How can a protein grip a surface that mixes exposed backbone, hydrophobic side chains and positive charge? This site, on an RNA polymerase sigma factor 70 region 4 type 2 domain-containing protein from unclassified Caudoviricetes, offers a helix bearing glycines and basic residues beside a loop carrying a tyrosine. A partner must cover the nonpolar parts while satisfying the polar ones.

Target sequence: MTGVGWKHERERQHALYPGQREALTRRLAGEDNASIAEAMEVSKRTVASYLGGAKVALGTYSIDAAAQEAQRRGEVPFYREAR

Starting minibinder, 94 residues: SGDKEWIIAYLRMAMRSVRGNISPEEAEELMAHIIESLQLILEMYEDDPEFRRGIKKLKAKVEKLKANAANWNEGDREELLKVLEEVEELVKAL

Every structure and binding effect here comes from computer prediction, not measurement. Each step changes the binder and is compared with the reference, the best design so far.

## Step 1: Tyr10→Gln/Glu43→Lys

Binder Tyr10, in helix 1, lies against target Val56 and Tyr61 and hydrogen-bonds to the latter's backbone. Binder Glu43, in helix 2, hydrogen-bonds to target Asn33. What follows from replacing both?

Result: The variant is a far poorer predicted binder, with no reliable placement on the target. Losing the ring or reversing the charge could be responsible.

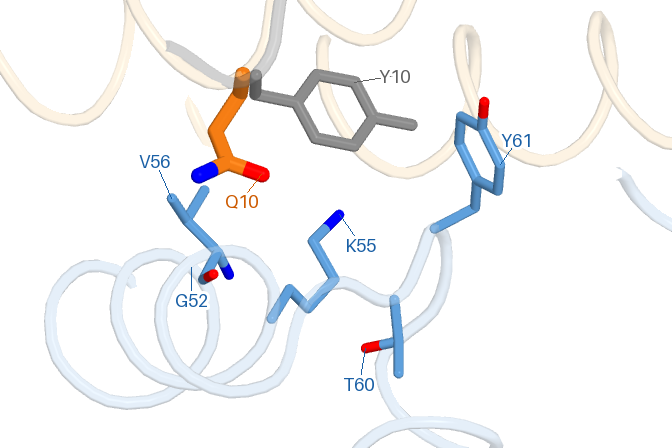
Tyr10→Gln overlaid on the earlier pose near target Val56 and Tyr61, with the old side chain gray, the new orange and target residues blue. The close-ups each come from a single predicted structure, whose polar contacts are dashed; the text counts only contacts that most of the models share.

## Step 2: Ser17→Lys

In helix 1, Ser17 hydrogen-bonds to target Tyr61. How does a long, charged side chain compare?

Result: Lysine gives a better predicted binder, which becomes the reference. It rests against target Tyr61, and binder Met13 gains contact with target Thr60. Its methylene groups probably cover the ring better than serine can.

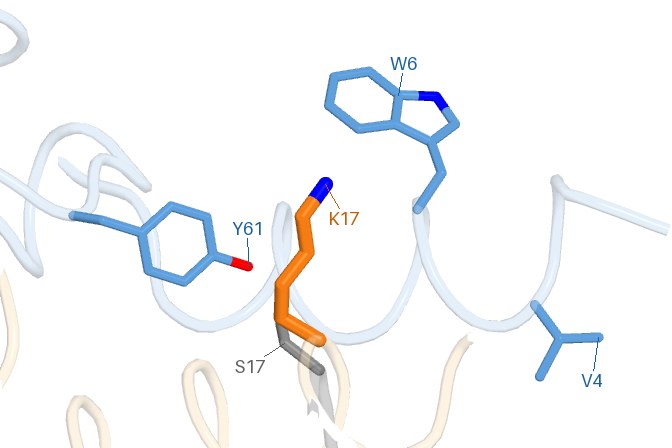
Ser17→Lys with target Val4, Trp6 and Tyr61.

## Step 3: Trp6→Tyr

The binder's Trp6, in helix 1, covers target Gly52, Gly53 and Val56. What does another aromatic residue do here?

Result: This is a poorer predicted binder, although tyrosine touches the same residues. Glycines leave the helix backbone exposed, and tryptophan's broader ring system may cover it more fully.

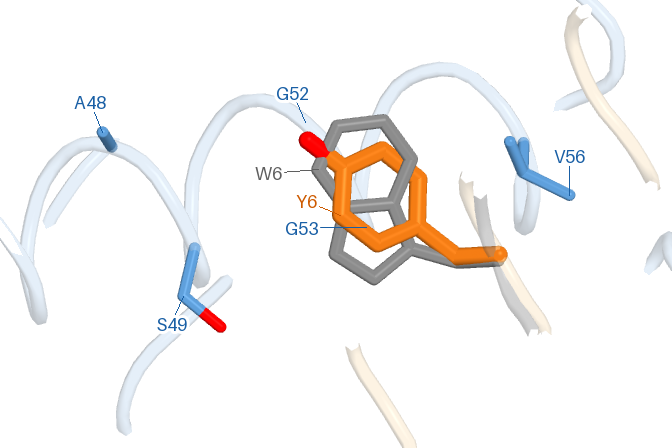
Trp6→Tyr with target Gly52, Gly53 and Val56.

## Step 4: Leu40→His

From helix 2, Leu40 contacts target Ala48 and Ile63. How does a polar ring fare there?

Result: Histidine makes a poorer predicted binder. It only grazes target Lys55 and Ile63, and binder Glu36 loses its hold on that isoleucine. Contacts appear elsewhere, but apparently cannot replace leucine's hydrophobic fit.

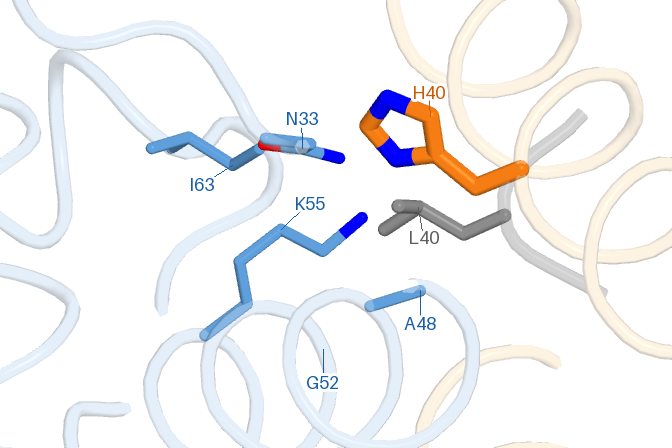
Leu40→His with target Ala48, Lys55 and Ile63.

## Step 5: Lys17→Met

Binder Lys17 rests on target Tyr61. What if the side chain stays long but loses its charge?

Result: A poorer predicted binder emerges. Methionine still meets target Tyr61 and adds target Met1 and Val4, so the contacts do not explain the decline.

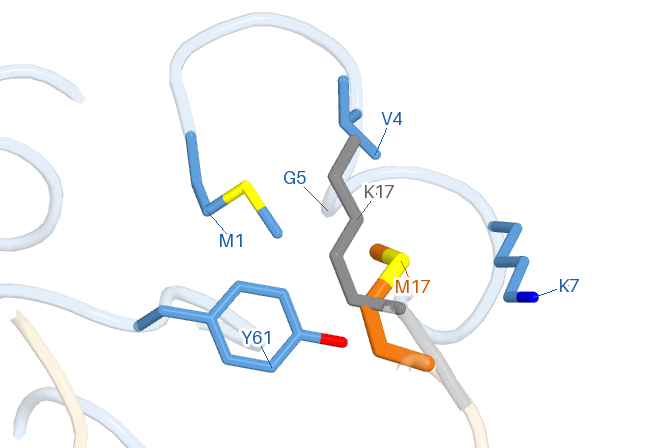
Lys17→Met with target Met1, Val4 and Tyr61.

## Step 6: Tyr10→Leu/Glu36→Ile

Binder Tyr10 now touches target Lys55, Val56 and Tyr61. In helix 2, Glu36 forms a salt bridge with target Lys55 and a hydrogen bond to target Ile63's backbone. What happens when both become aliphatic?

Result: The design is a far poorer predicted binder, and its position on the target is uncertain. Neither new side chain can hydrogen-bond, a plausible cause, though their separate effects are unknown.

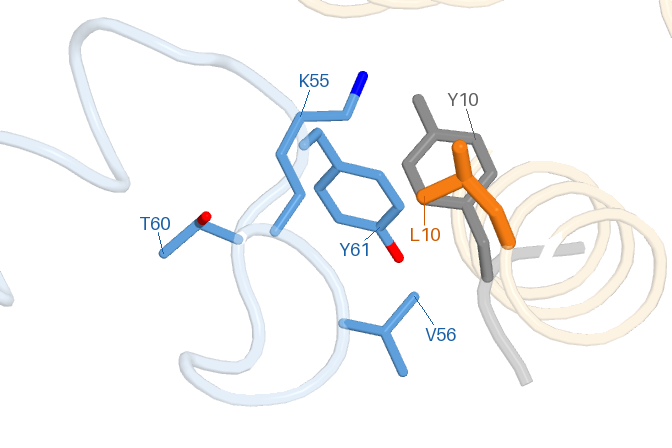
Tyr10→Leu with target Lys55, Val56 and Tyr61.

## Step 7: Leu40→Tyr

Binder Leu40 still sits against target Ala48 and Ile63. What does a larger ring bring?

Result: Tyrosine yields a far poorer predicted binder. It keeps those neighbors, reaches target Leu51 and hydrogen-bonds to target Arg27, but binder Glu36 again loses target Ile63. Both rings tried here may disturb an arrangement that leucine allows.

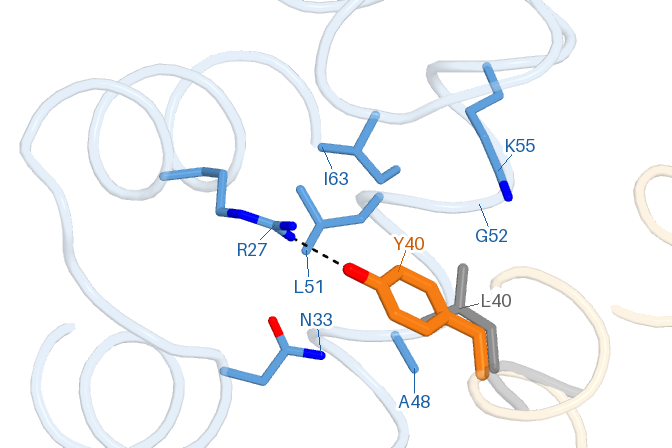
Leu40→Tyr with target Arg27, Ala48, Leu51 and Ile63.

## Step 8: Lys17→Val

How does short, branched valine compare with the binder's Lys17, which leans on target Tyr61?

Result: The valine variant is a poorer predicted binder. It touches target Trp6 and Tyr61, and other contacts form, while binder Met13 leaves target Thr60. Taken with methionine, this suggests that lysine's combination of reach and charge matters.

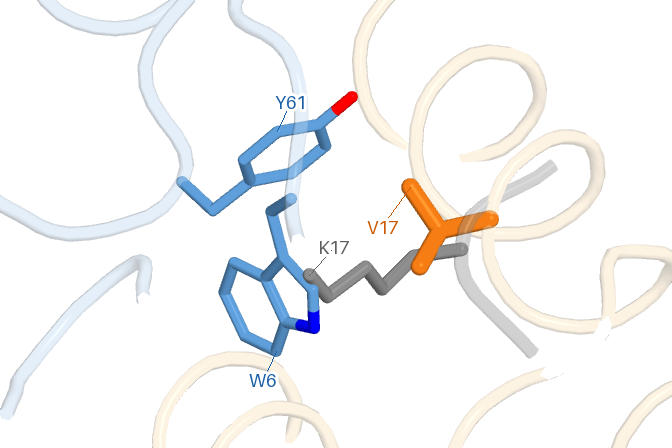
Lys17→Val with target Trp6 and Tyr61.

## Step 9: His33→Ala

In helix 2, His33 meets the target loop at Tyr61 and Ser62. What comes of trimming it to a methyl group?

Result: This is a far better predicted binder and the new reference. Alanine keeps the same partners, and binder Tyr45 gains contact with target Arg45. A small side chain probably lets the helix settle against the loop more easily.

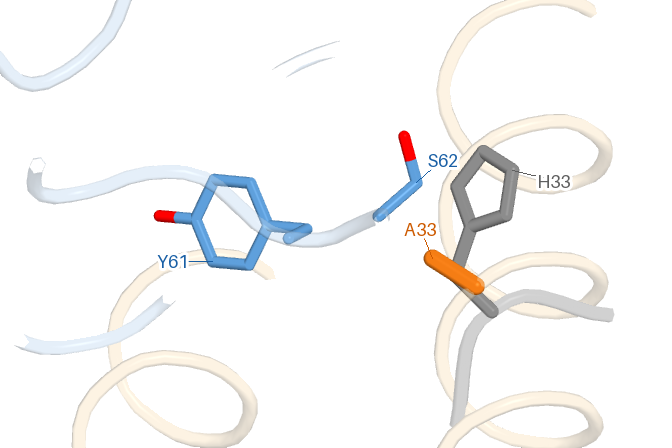
His33→Ala with target Tyr61 and Ser62.

## Step 10: Ala9→Met

Ala9, in helix 1, only brushes target Val56. Does extra length make a difference?

Result: The variant is a comparable predicted binder, so alanine stays. Methionine makes fuller contact with that valine, apparently adding little where binder Trp6 and Tyr10 already provide cover.

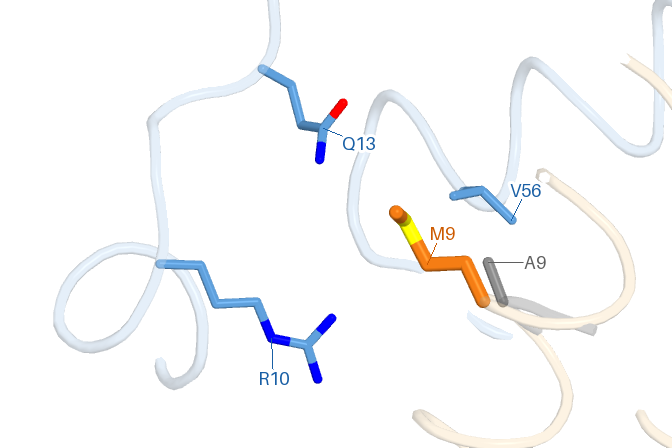
Ala9→Met with target Arg10, Gln13 and Val56.

## Step 11: Gly75→Asp/Glu78→Lys

Neither of these helix 4 residues makes lasting contact with the target. What does altering their charges do?

Result: As a predicted binder, the design is about the same, and the reference stands. The new residues also lack stable target contacts, which likely explains the indifference.

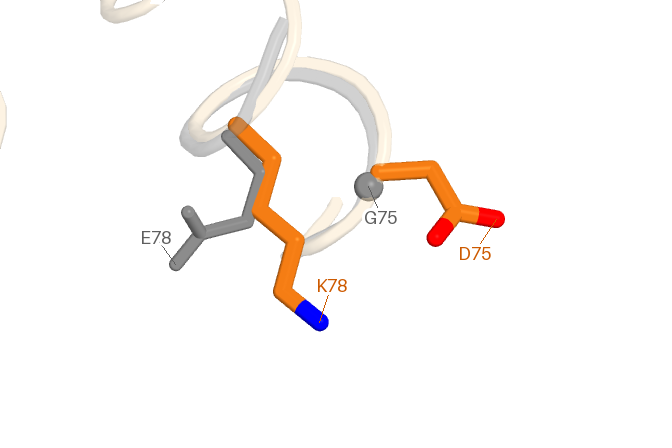
Gly75→Asp/Glu78→Lys, with no target residue near enough to draw.

## Step 12: Leu30→Ser

Leu30, in helix 2, presses against target Tyr61. How does a small polar residue serve?

Result: Serine produces a far poorer predicted binder. It has no persistent target contact, and binder Met13 loses target Val56. Leucine probably supplies hydrophobic cover for the target's tyrosine that serine cannot.

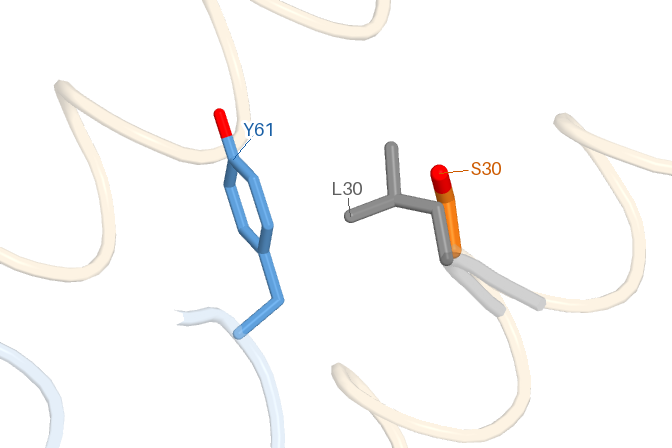
Leu30→Ser with target Tyr61.

## Step 13: Tyr10→Trp/Ala33→Lys

Binder Tyr10 contacts target Val56 and Tyr61, including the backbone hydrogen bond, while binder Ala33 meets target Tyr61 and Ser62. What if both grow?

Result: The pair gives a far poorer predicted binder with no dependable docked structure. Crowding at the loop or loss of the hydroxyl may contribute, but neither change can be singled out.

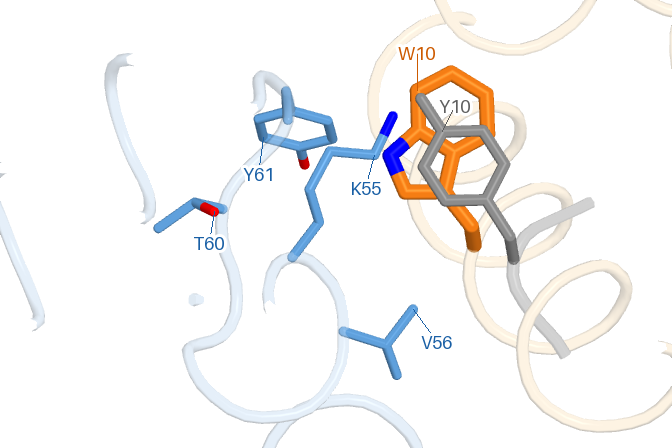
Tyr10→Trp with target Lys55, Val56 and Tyr61.

## Step 14: Ser37→Thr/Gln39→Asp

In helix 2, Ser37 hydrogen-bonds to target Lys55, while Gln39 has no regular target partner. What do an added methyl group and a negative charge do?

Result: Together they make a better predicted binder, and both enter the reference. Thr37 keeps the hydrogen bond, Asp39 has no lasting target contact, and binder Leu40 gains target Leu51. Threonine may tighten the fit, or aspartate may complement the basic site from a distance.

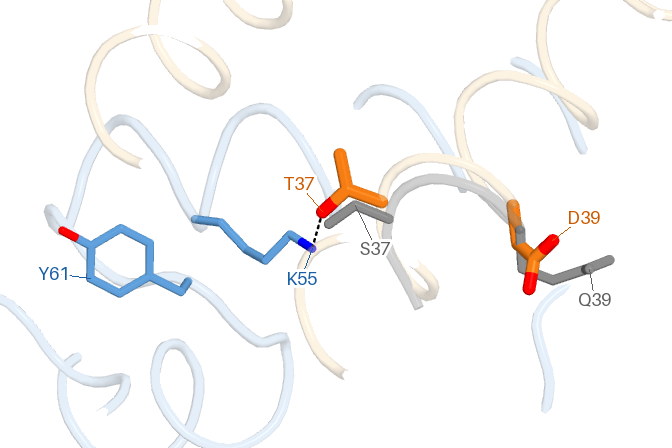
Ser37→Thr/Gln39→Asp with target Lys55 and Tyr61.

## Step 15: Ala9→Phe

Binder Ala9 still scarcely reaches target Val56. How does an aromatic ring behave here?

Result: The variant is neither a better nor a poorer predicted binder, and alanine remains. Phenylalanine touches target Trp6, Glu11, Arg12 and Val56, and salt bridges form elsewhere, but binder Met13 loses target Val56, Gly59 and Tyr61. Gains and losses may cancel.

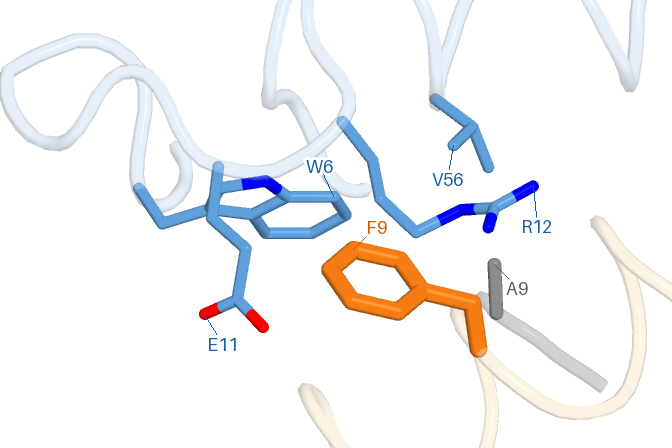
Ala9→Phe with target Trp6, Glu11, Arg12 and Val56.

## Step 16: Glu29→Asp

Glu29, in helix 2, has no consistent target contact. Does shortening it matter?

Result: Aspartate gives a similar predicted binder and is not carried forward. It retains the charge and likewise finds no partner, so the interface probably changes little.

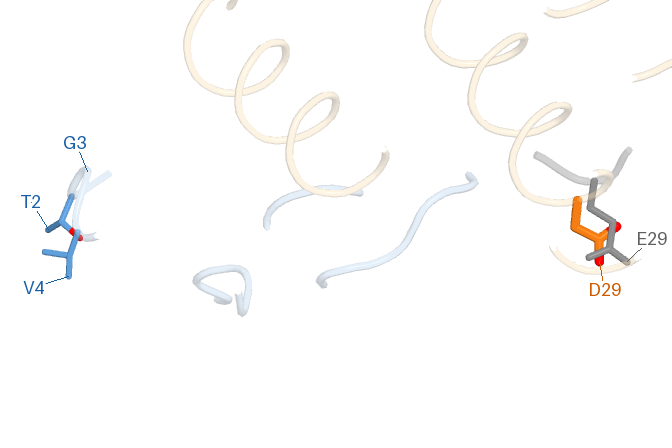
Glu29→Asp with target Thr2, Gly3 and Val4.

## What the target wants

The best design carries Ser17→Lys/His33→Ala/Ser37→Thr/Gln39→Asp. It is a far better predicted binder than the start, with a confidently modelled interface.

Final sequence: SGDKEWIIAYLRMAMRKVRGNISPEEAEELMAAIIETLDLILEMYEDDPEFRRGIKKLKAKVEKLKANAANWNEGDREELLKVLEEVEELVKAL

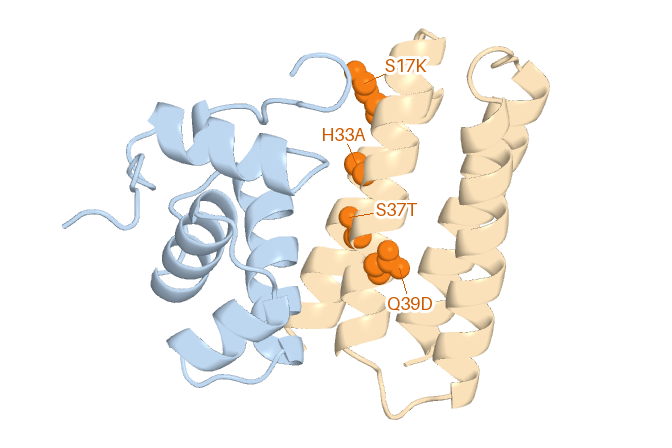
The final complex, with the target pale blue, the binder pale orange and side chains differing from the start as orange spheres.

The predictions favor surrounding target Tyr61 from binder helices 1 and 2, with lysine at 17, hydrophobic leucine at 30 and small alanine at 33. Along the target helix, they favor broad tryptophan at binder position 6 over the glycines and aliphatic leucine at 40.

The favored design also pairs binder Glu36 and Thr37 with target Lys55, binder Asp3 with target Arg45, and binder Glu43 with target Asn33, while binder Tyr10 hydrogen-bonds to the loop backbone. These seem worth keeping, although none is tested alone.

The predictions discourage rings at binder position 40, serine at 30, histidine at 33, tyrosine at 6, and methionine or valine at 17. The changes tried at 9, 29, 75 and 78 make little difference. Touching more of the target does not by itself improve predicted binding, especially when existing contacts are displaced.